# Fitting a nanobody to a MerR-type helical surface

How does a binder grip a surface where greasy side chains sit right beside charged ones? Covering a hydrophobic group is usually favorable, but covering a charge strips away its water, and something has to repay that cost. This was the problem posed by a largely helical site on an HTH MerR-type domain-containing protein from Cytophagales.

Here is the target: MDSSDKRFFGIQEVAERFGVNASKLRYYEKEFPSLKPQKNRSGERVYAQSDIDHIAEIIHLTTEKGMKLAAVKAHLRTKNTRHDENKQMINKLVRIKKFLEELRDSLPDGSKPENNRPEPSETSG

And here is the starting nanobody: QLQLVESGGGLVQAGGSMRLSCAASRNIAYYQMGWHRQAPGKQRELVAKIIFVNPKYADSVKGRFTISRDNTKNTVYLQMNSLKVEDTAVYYCAARSYSTGETYWGQGTQVTVSS

Every structure, and every rise, fall or tie in binding, was computed rather than measured. Residues are numbered sequentially along each chain, without an antibody numbering scheme.

At the start, the binder's CDR2 lay against target F18, G19 and the helix running from I59 to E64. CDR3 reached target E16, R17, F18, Q49 and D53, while the binder's framework residues R69 and N71 bonded to target E64. Each mutant was a change to the best binder so far, which I'll call the working design, and was compared with it.

## S99Q

Let's begin in CDR3, where S99 became glutamine. The serine hydrogen-bonded to target Q49 and D53, and made backbone hydrogen bonds to R17 and Q49.

Predicted binding strength was lower than for the working design. Glutamine kept only the backbone bond to Q49 and rested against D53, while binder Y30 picked up target A56. The longer side chain probably overshot partners that a short hydroxyl reached neatly.

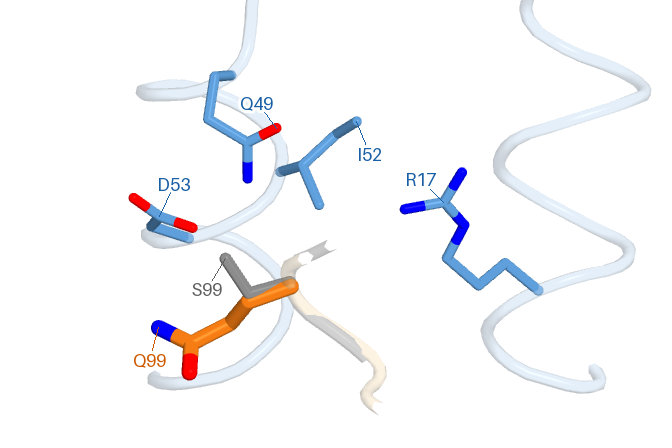
S99Q beside target R17, Q49, I52 and D53, with the old side chain gray, the new one orange and target residues blue. Each close-up shows one of several predicted models, with close polar atoms joined by dashes; the description keeps to bonds found in a majority of the models.

## F52A

In CDR2, F52 was cut back to alanine. Its ring had nestled against target F18, I59, H60 and E64.

The modelled affinity trailed the working design's by a wide margin, and no reliable binding pose emerged. A methyl group presumably could not fill the ring's space.

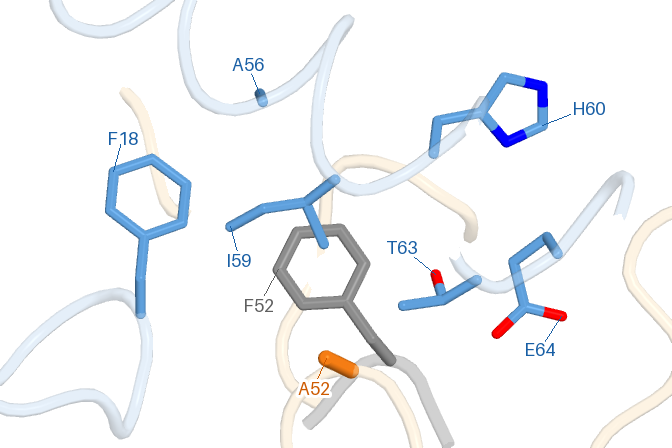
F52A among target F18, A56, I59, H60, T63 and E64.

## T100N

Next, asparagine replaced T100, a CDR3 residue that only grazed target R17.

The mutant's predicted affinity decreased. Asparagine grazed R17 too, so the contacts don't explain the loss.

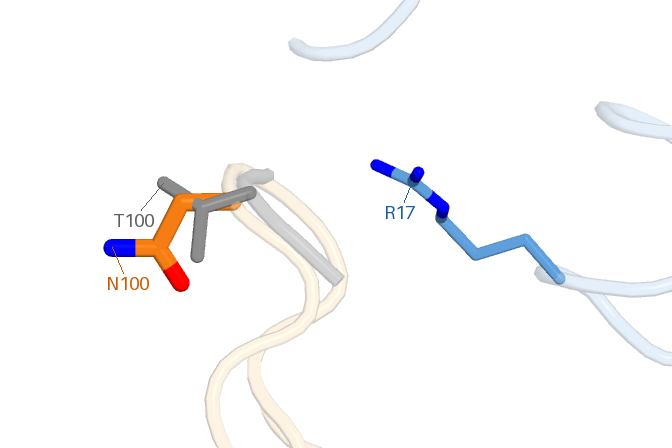
T100N beside target R17.

## V53G

Glycine took the place of V53, which leaned from CDR2 onto target T63 and E64.

Computed binding seemed weaker than for the working design, and the pose was uncertain. Glycine may have both removed packing surface and loosened the loop.

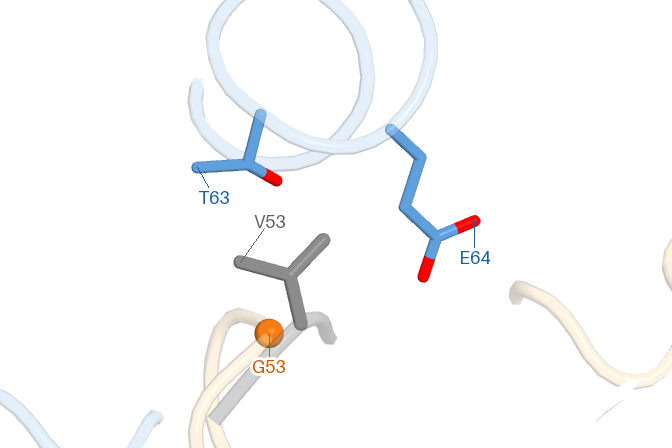
V53G laid onto the earlier design's pose, with target T63 and E64.

## I51A

Also in CDR2, I51 covered target F18 and G19. This mutant shortened it to alanine.

The expected affinity fell far short of the working design's. There was no dependable pose to inspect, but alanine was probably too small to cover that patch.

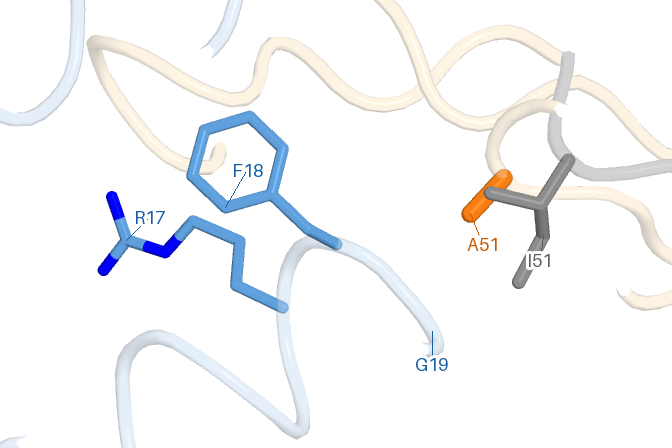
I51A near target R17, F18 and G19.

## R96D

What about reversing a charge? R96 in CDR3, changed here to aspartate, formed a salt bridge with target E16 but also sat near the positive target R17.

Predicted affinity dropped sharply, and the binder could not be placed with confidence. One plausible reason is that attraction to E16 had turned into repulsion.

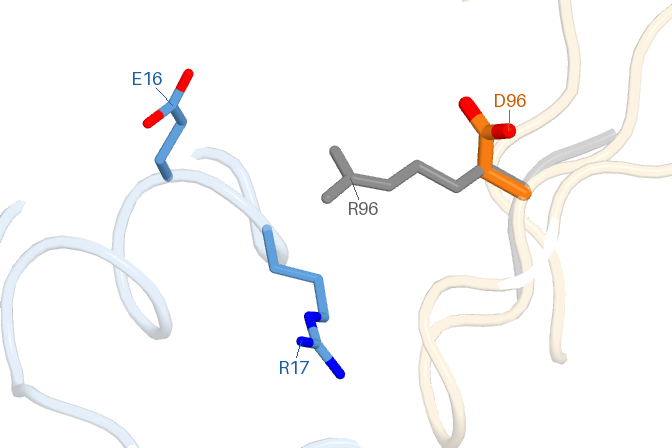
R96D near target E16 and R17.

## F52L

Back at binder F52, leucine replaced the ring that met target F18, I59, H60 and E64.

Modelled binding strength was far below the working design's, with no settled pose. Leucine is hydrophobic too, so this spot likely needed the ring's size or flat shape.

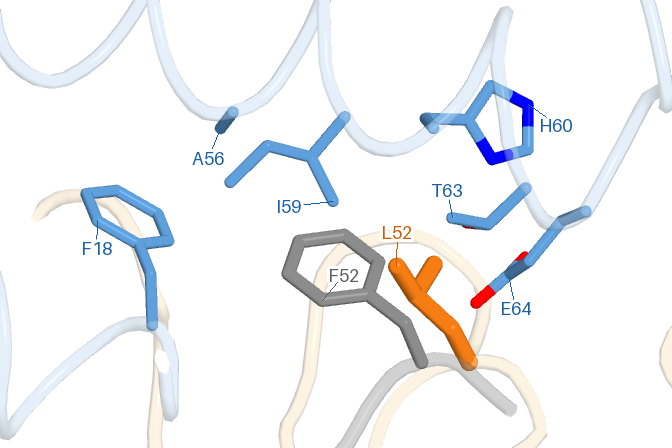
F52L laid onto the earlier design's pose, among target F18, A56, I59, H60, T63 and E64.

## I51D

Binder I51, on target F18 and G19, now became aspartate.

The computed affinity lagged far behind the working design's, and no convincing pose was found. Pressing a carboxylate against a phenyl ring would probably cost hydration and return little.

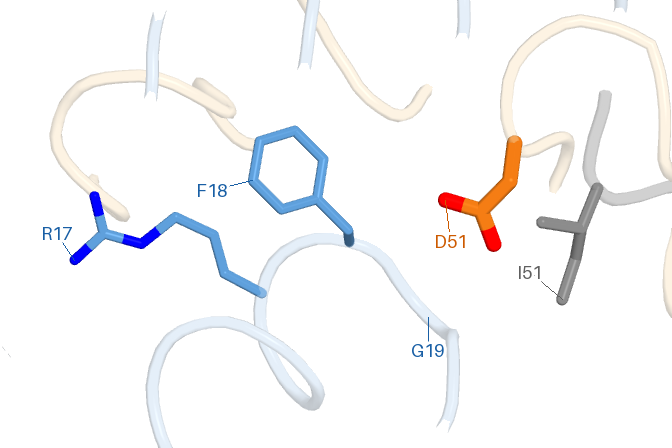
I51D near target R17, F18 and G19.

## G101T

G101 in CDR3 hardly reached target R17. The change to threonine gave it a small, branched side chain.

Predicted affinity increased, and G101T joined the working design. Threonine packed against R17, and in CDR1, Y30 gained contacts with target A56, E57 and H60. Binder R96 lost its salt bridge to target E16 but also escaped the like charge of R17. The benefit may therefore have come from a wider resettling as well as the new side chain.

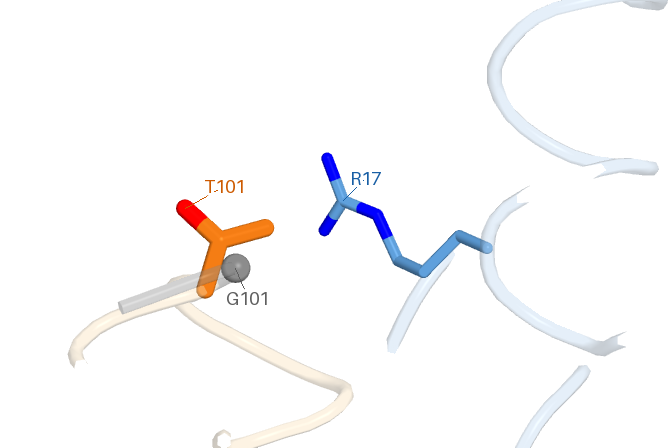
G101T beside target R17.

## T100S

Next door, binder T100, still just brushing target R17, lost a methyl group to become serine.

Computed binding strength was much lower than for the working design. Serine brushed R17 as before, but binder T101 lost its packing there. Binder S99 traded its backbone bonds to target R17 and Q49 for packing against Q49 and I52. Threonine's branch may help shape this loop, which would fit the asparagine result too.

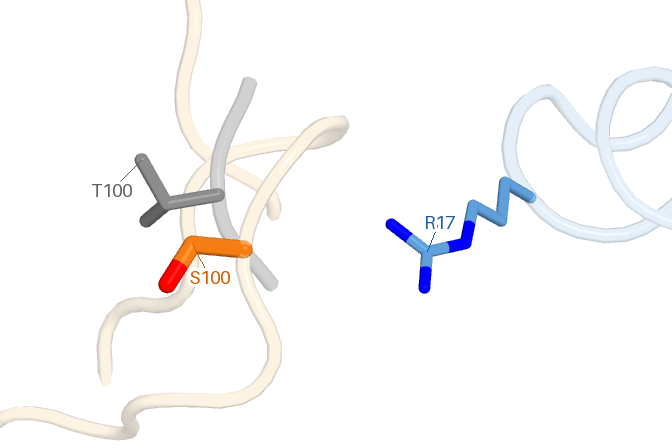
T100S beside target R17.

## V53K

Lysine replaced binder V53, putting a positive charge where valine touched target T63 and E64.

The predicted affinity trailed that of the working design. Lysine kept both contacts and hydrogen-bonded to the backbone of T63, but binder R69 lost its salt bridge to E64. The new bond apparently did not repay that loss.

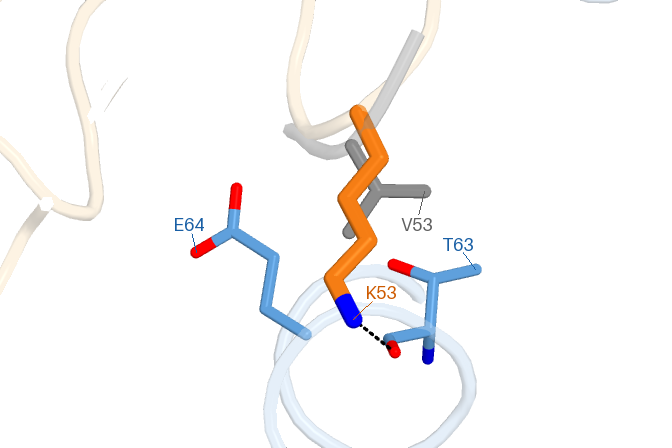
V53K beside target T63 and E64.

## F52L revisited

Leucine was tried again at binder F52, whose ring now touched target A56 as well as F18, I59, H60 and E64.

Modelled affinity fell steeply, again without a trustworthy pose. The apparent need for the ring had survived the change in CDR3.

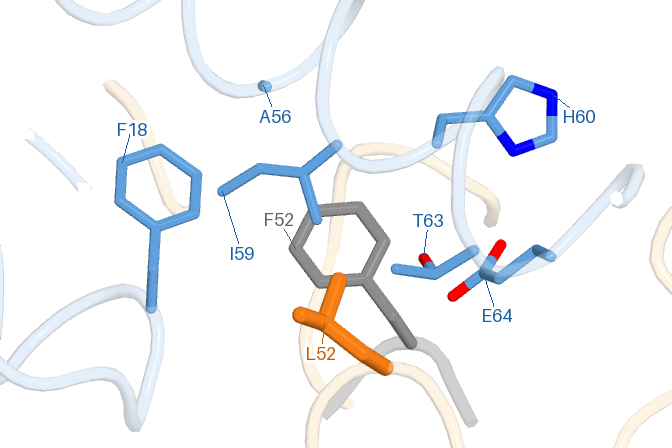
F52L among target F18, A56, I59, H60, T63 and E64.

## I51T

Threonine, branched like isoleucine but smaller and more polar, replaced binder I51 over target F18 and G19.

Expected binding was far weaker than for the working design, and the pose was unresolved. Taken with alanine and aspartate, this suggested that the position needed nonpolar bulk.

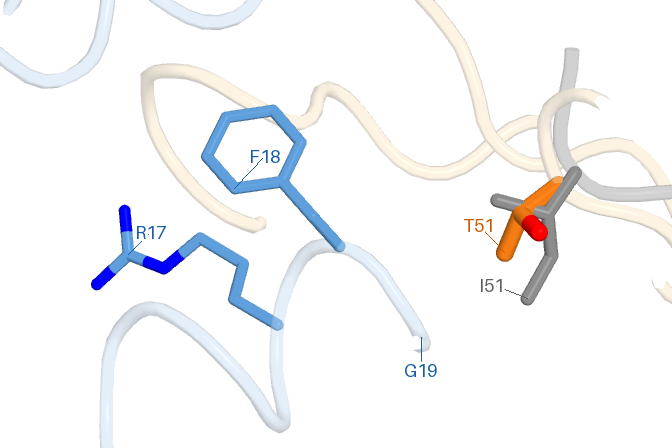
I51T near target R17, F18 and G19.

## Y30N

Now to CDR1, where Y30 lay across target A56, E57 and H60. It became asparagine.

The computed affinity fell well behind the working design's, and no credible pose remained. A small amide probably could not span the helix as the broad ring had.

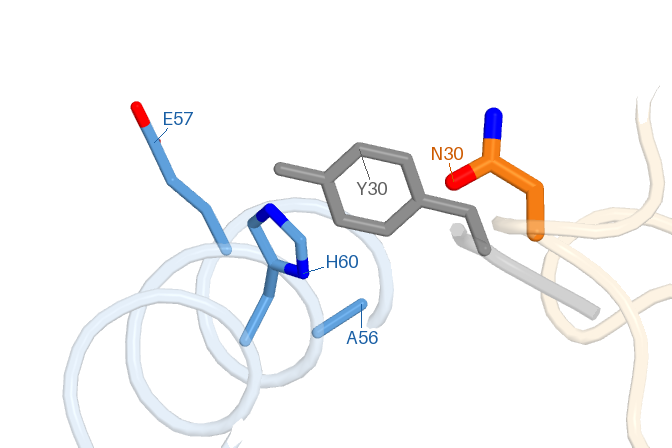
Y30N near target A56, E57 and H60.

## Y98F

Y98 in CDR3 made a backbone hydrogen bond to target R17 and rested on target F18. Phenylalanine removed its hydroxyl.

Predicted affinity decreased greatly. The new residue kept both contacts and added packing against R17. However, binder S99 lost its backbone bond to R17 while settling against target Q49 and I52, and binder T101 came off R17. The cost seemed to lie in the neighboring residues, much as with T100S.

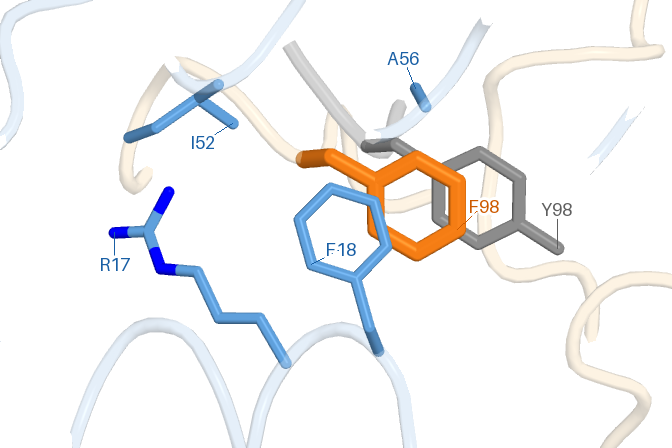
Y98F among target R17, F18, I52 and A56.

## V53Q

Binder V53, against target T63 and E64, was next exchanged for glutamine.

Modelled binding strength was lower than for the working design. Glutamine touched only E64, and the salt bridge from binder R69 disappeared, as it had with lysine. Long side chains here may crowd that pairing.

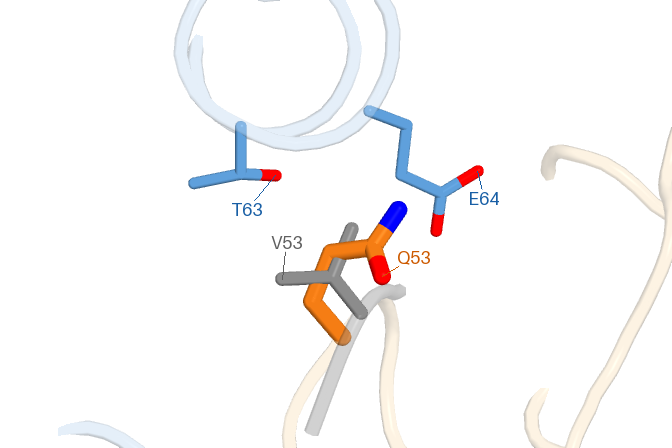
V53Q beside target T63 and E64.

## A29I

A29 in CDR1 made only glancing contact with target H60 and E64. This mutant enlarged it to isoleucine.

The predicted affinity exceeded that of the working design, so A29I was carried forward with G101T. Isoleucine packed against target E57 and H60, and binder N71 gained packing and a hydrogen bond with H60. Binder Y30 exchanged H60 for target D53, while binder S99 lost its hydrogen bonds to target Q49. Fuller coverage of the helix likely outweighed those losses.

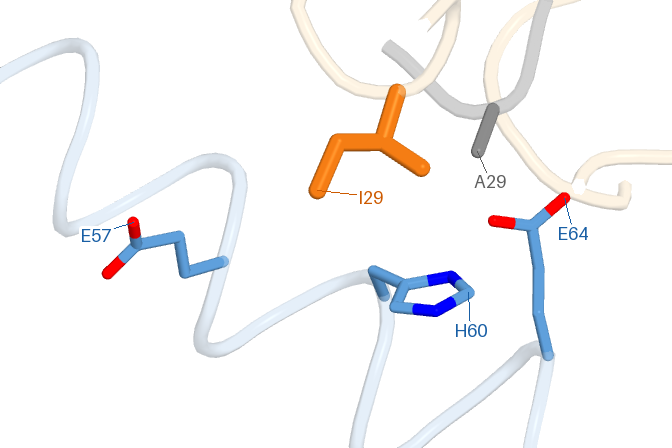
A29I near target E57, H60 and E64.

## I29Q

That new isoleucine, on target E57 and H60, then became glutamine.

Computed affinity dropped a long way. Glutamine held only H60, binder N71 lost its grip on H60, and binder Y30 swung back from target D53 to H60. Renewed contacts from binder I51 to target G19 and binder S99 to target Q49 did not compensate. Branched, nonpolar bulk seemed to matter more than length.

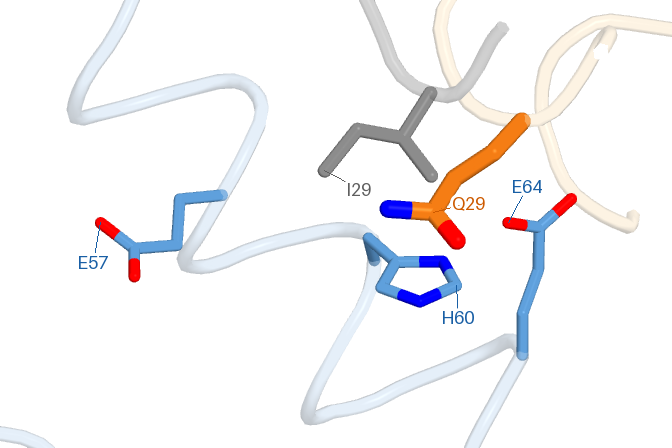
I29Q near target E57, H60 and E64.

## Y98F revisited

With I29 in place, binder Y98 again became phenylalanine. The tyrosine now packed against both target R17 and F18, alongside its backbone bond to R17.

Predicted binding strength was about level with the working design, which kept its tyrosine. Phenylalanine preserved those contacts, and none shifted elsewhere. The cost of removing the hydroxyl apparently depended on how the surrounding loop was seated.

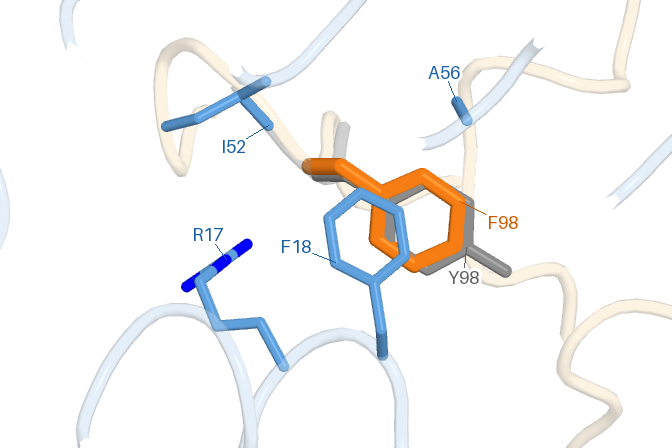
Y98F among target R17, F18, I52 and A56.

## A29I+G101T

The best design overall carried A29I+G101T. It was predicted to bind far better than the starting nanobody, and its interface was modelled with confidence.

Here is its sequence: QLQLVESGGGLVQAGGSMRLSCAASRNIIYYQMGWHRQAPGKQRELVAKIIFVNPKYADSVKGRFTISRDNTKNTVYLQMNSLKVEDTAVYYCAARSYSTTETYWGQGTQVTVSS

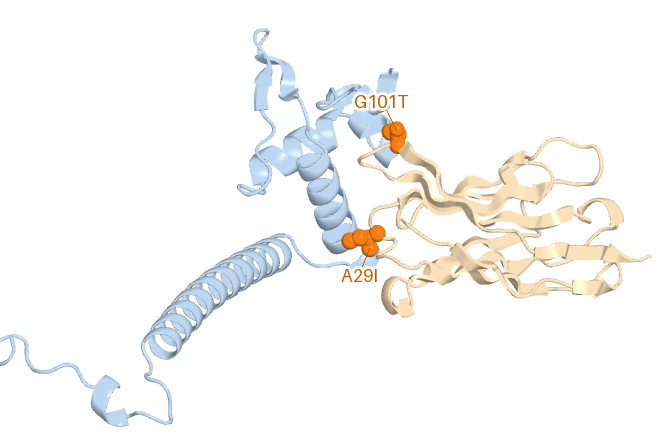
The whole final complex, with the target pale blue, the binder pale orange and the side chains changed by A29I+G101T as orange spheres.

So what does this target want? The predictions favored a hydrophobic center in CDR2: isoleucine at 51 on target F18, phenylalanine at 52 among target F18, A56, I59, H60 and E64, and a compact valine at 53. In CDR1 they favored branched, nonpolar I29 and aromatic Y30 along the target helix from D53 to H60.

Around that center, the favored design had polar links from binder R69 to target E64, binder N71 to target H60 and E64, and the short binder S99 to target D53. In CDR3, a ring at 98 and threonine at 101 packed against target R17, while threonine at 100 was preferred despite scarcely touching it.

The predictions argued against small or polar replacements at binder positions 29, 30 and 51, losing the ring at 52, glycine or long side chains at 53, aspartate at 96 and glutamine at 99. They also argued for rechecking even conservative changes in each new setting, since the same lost hydroxyl was costly in one design and about neutral in another.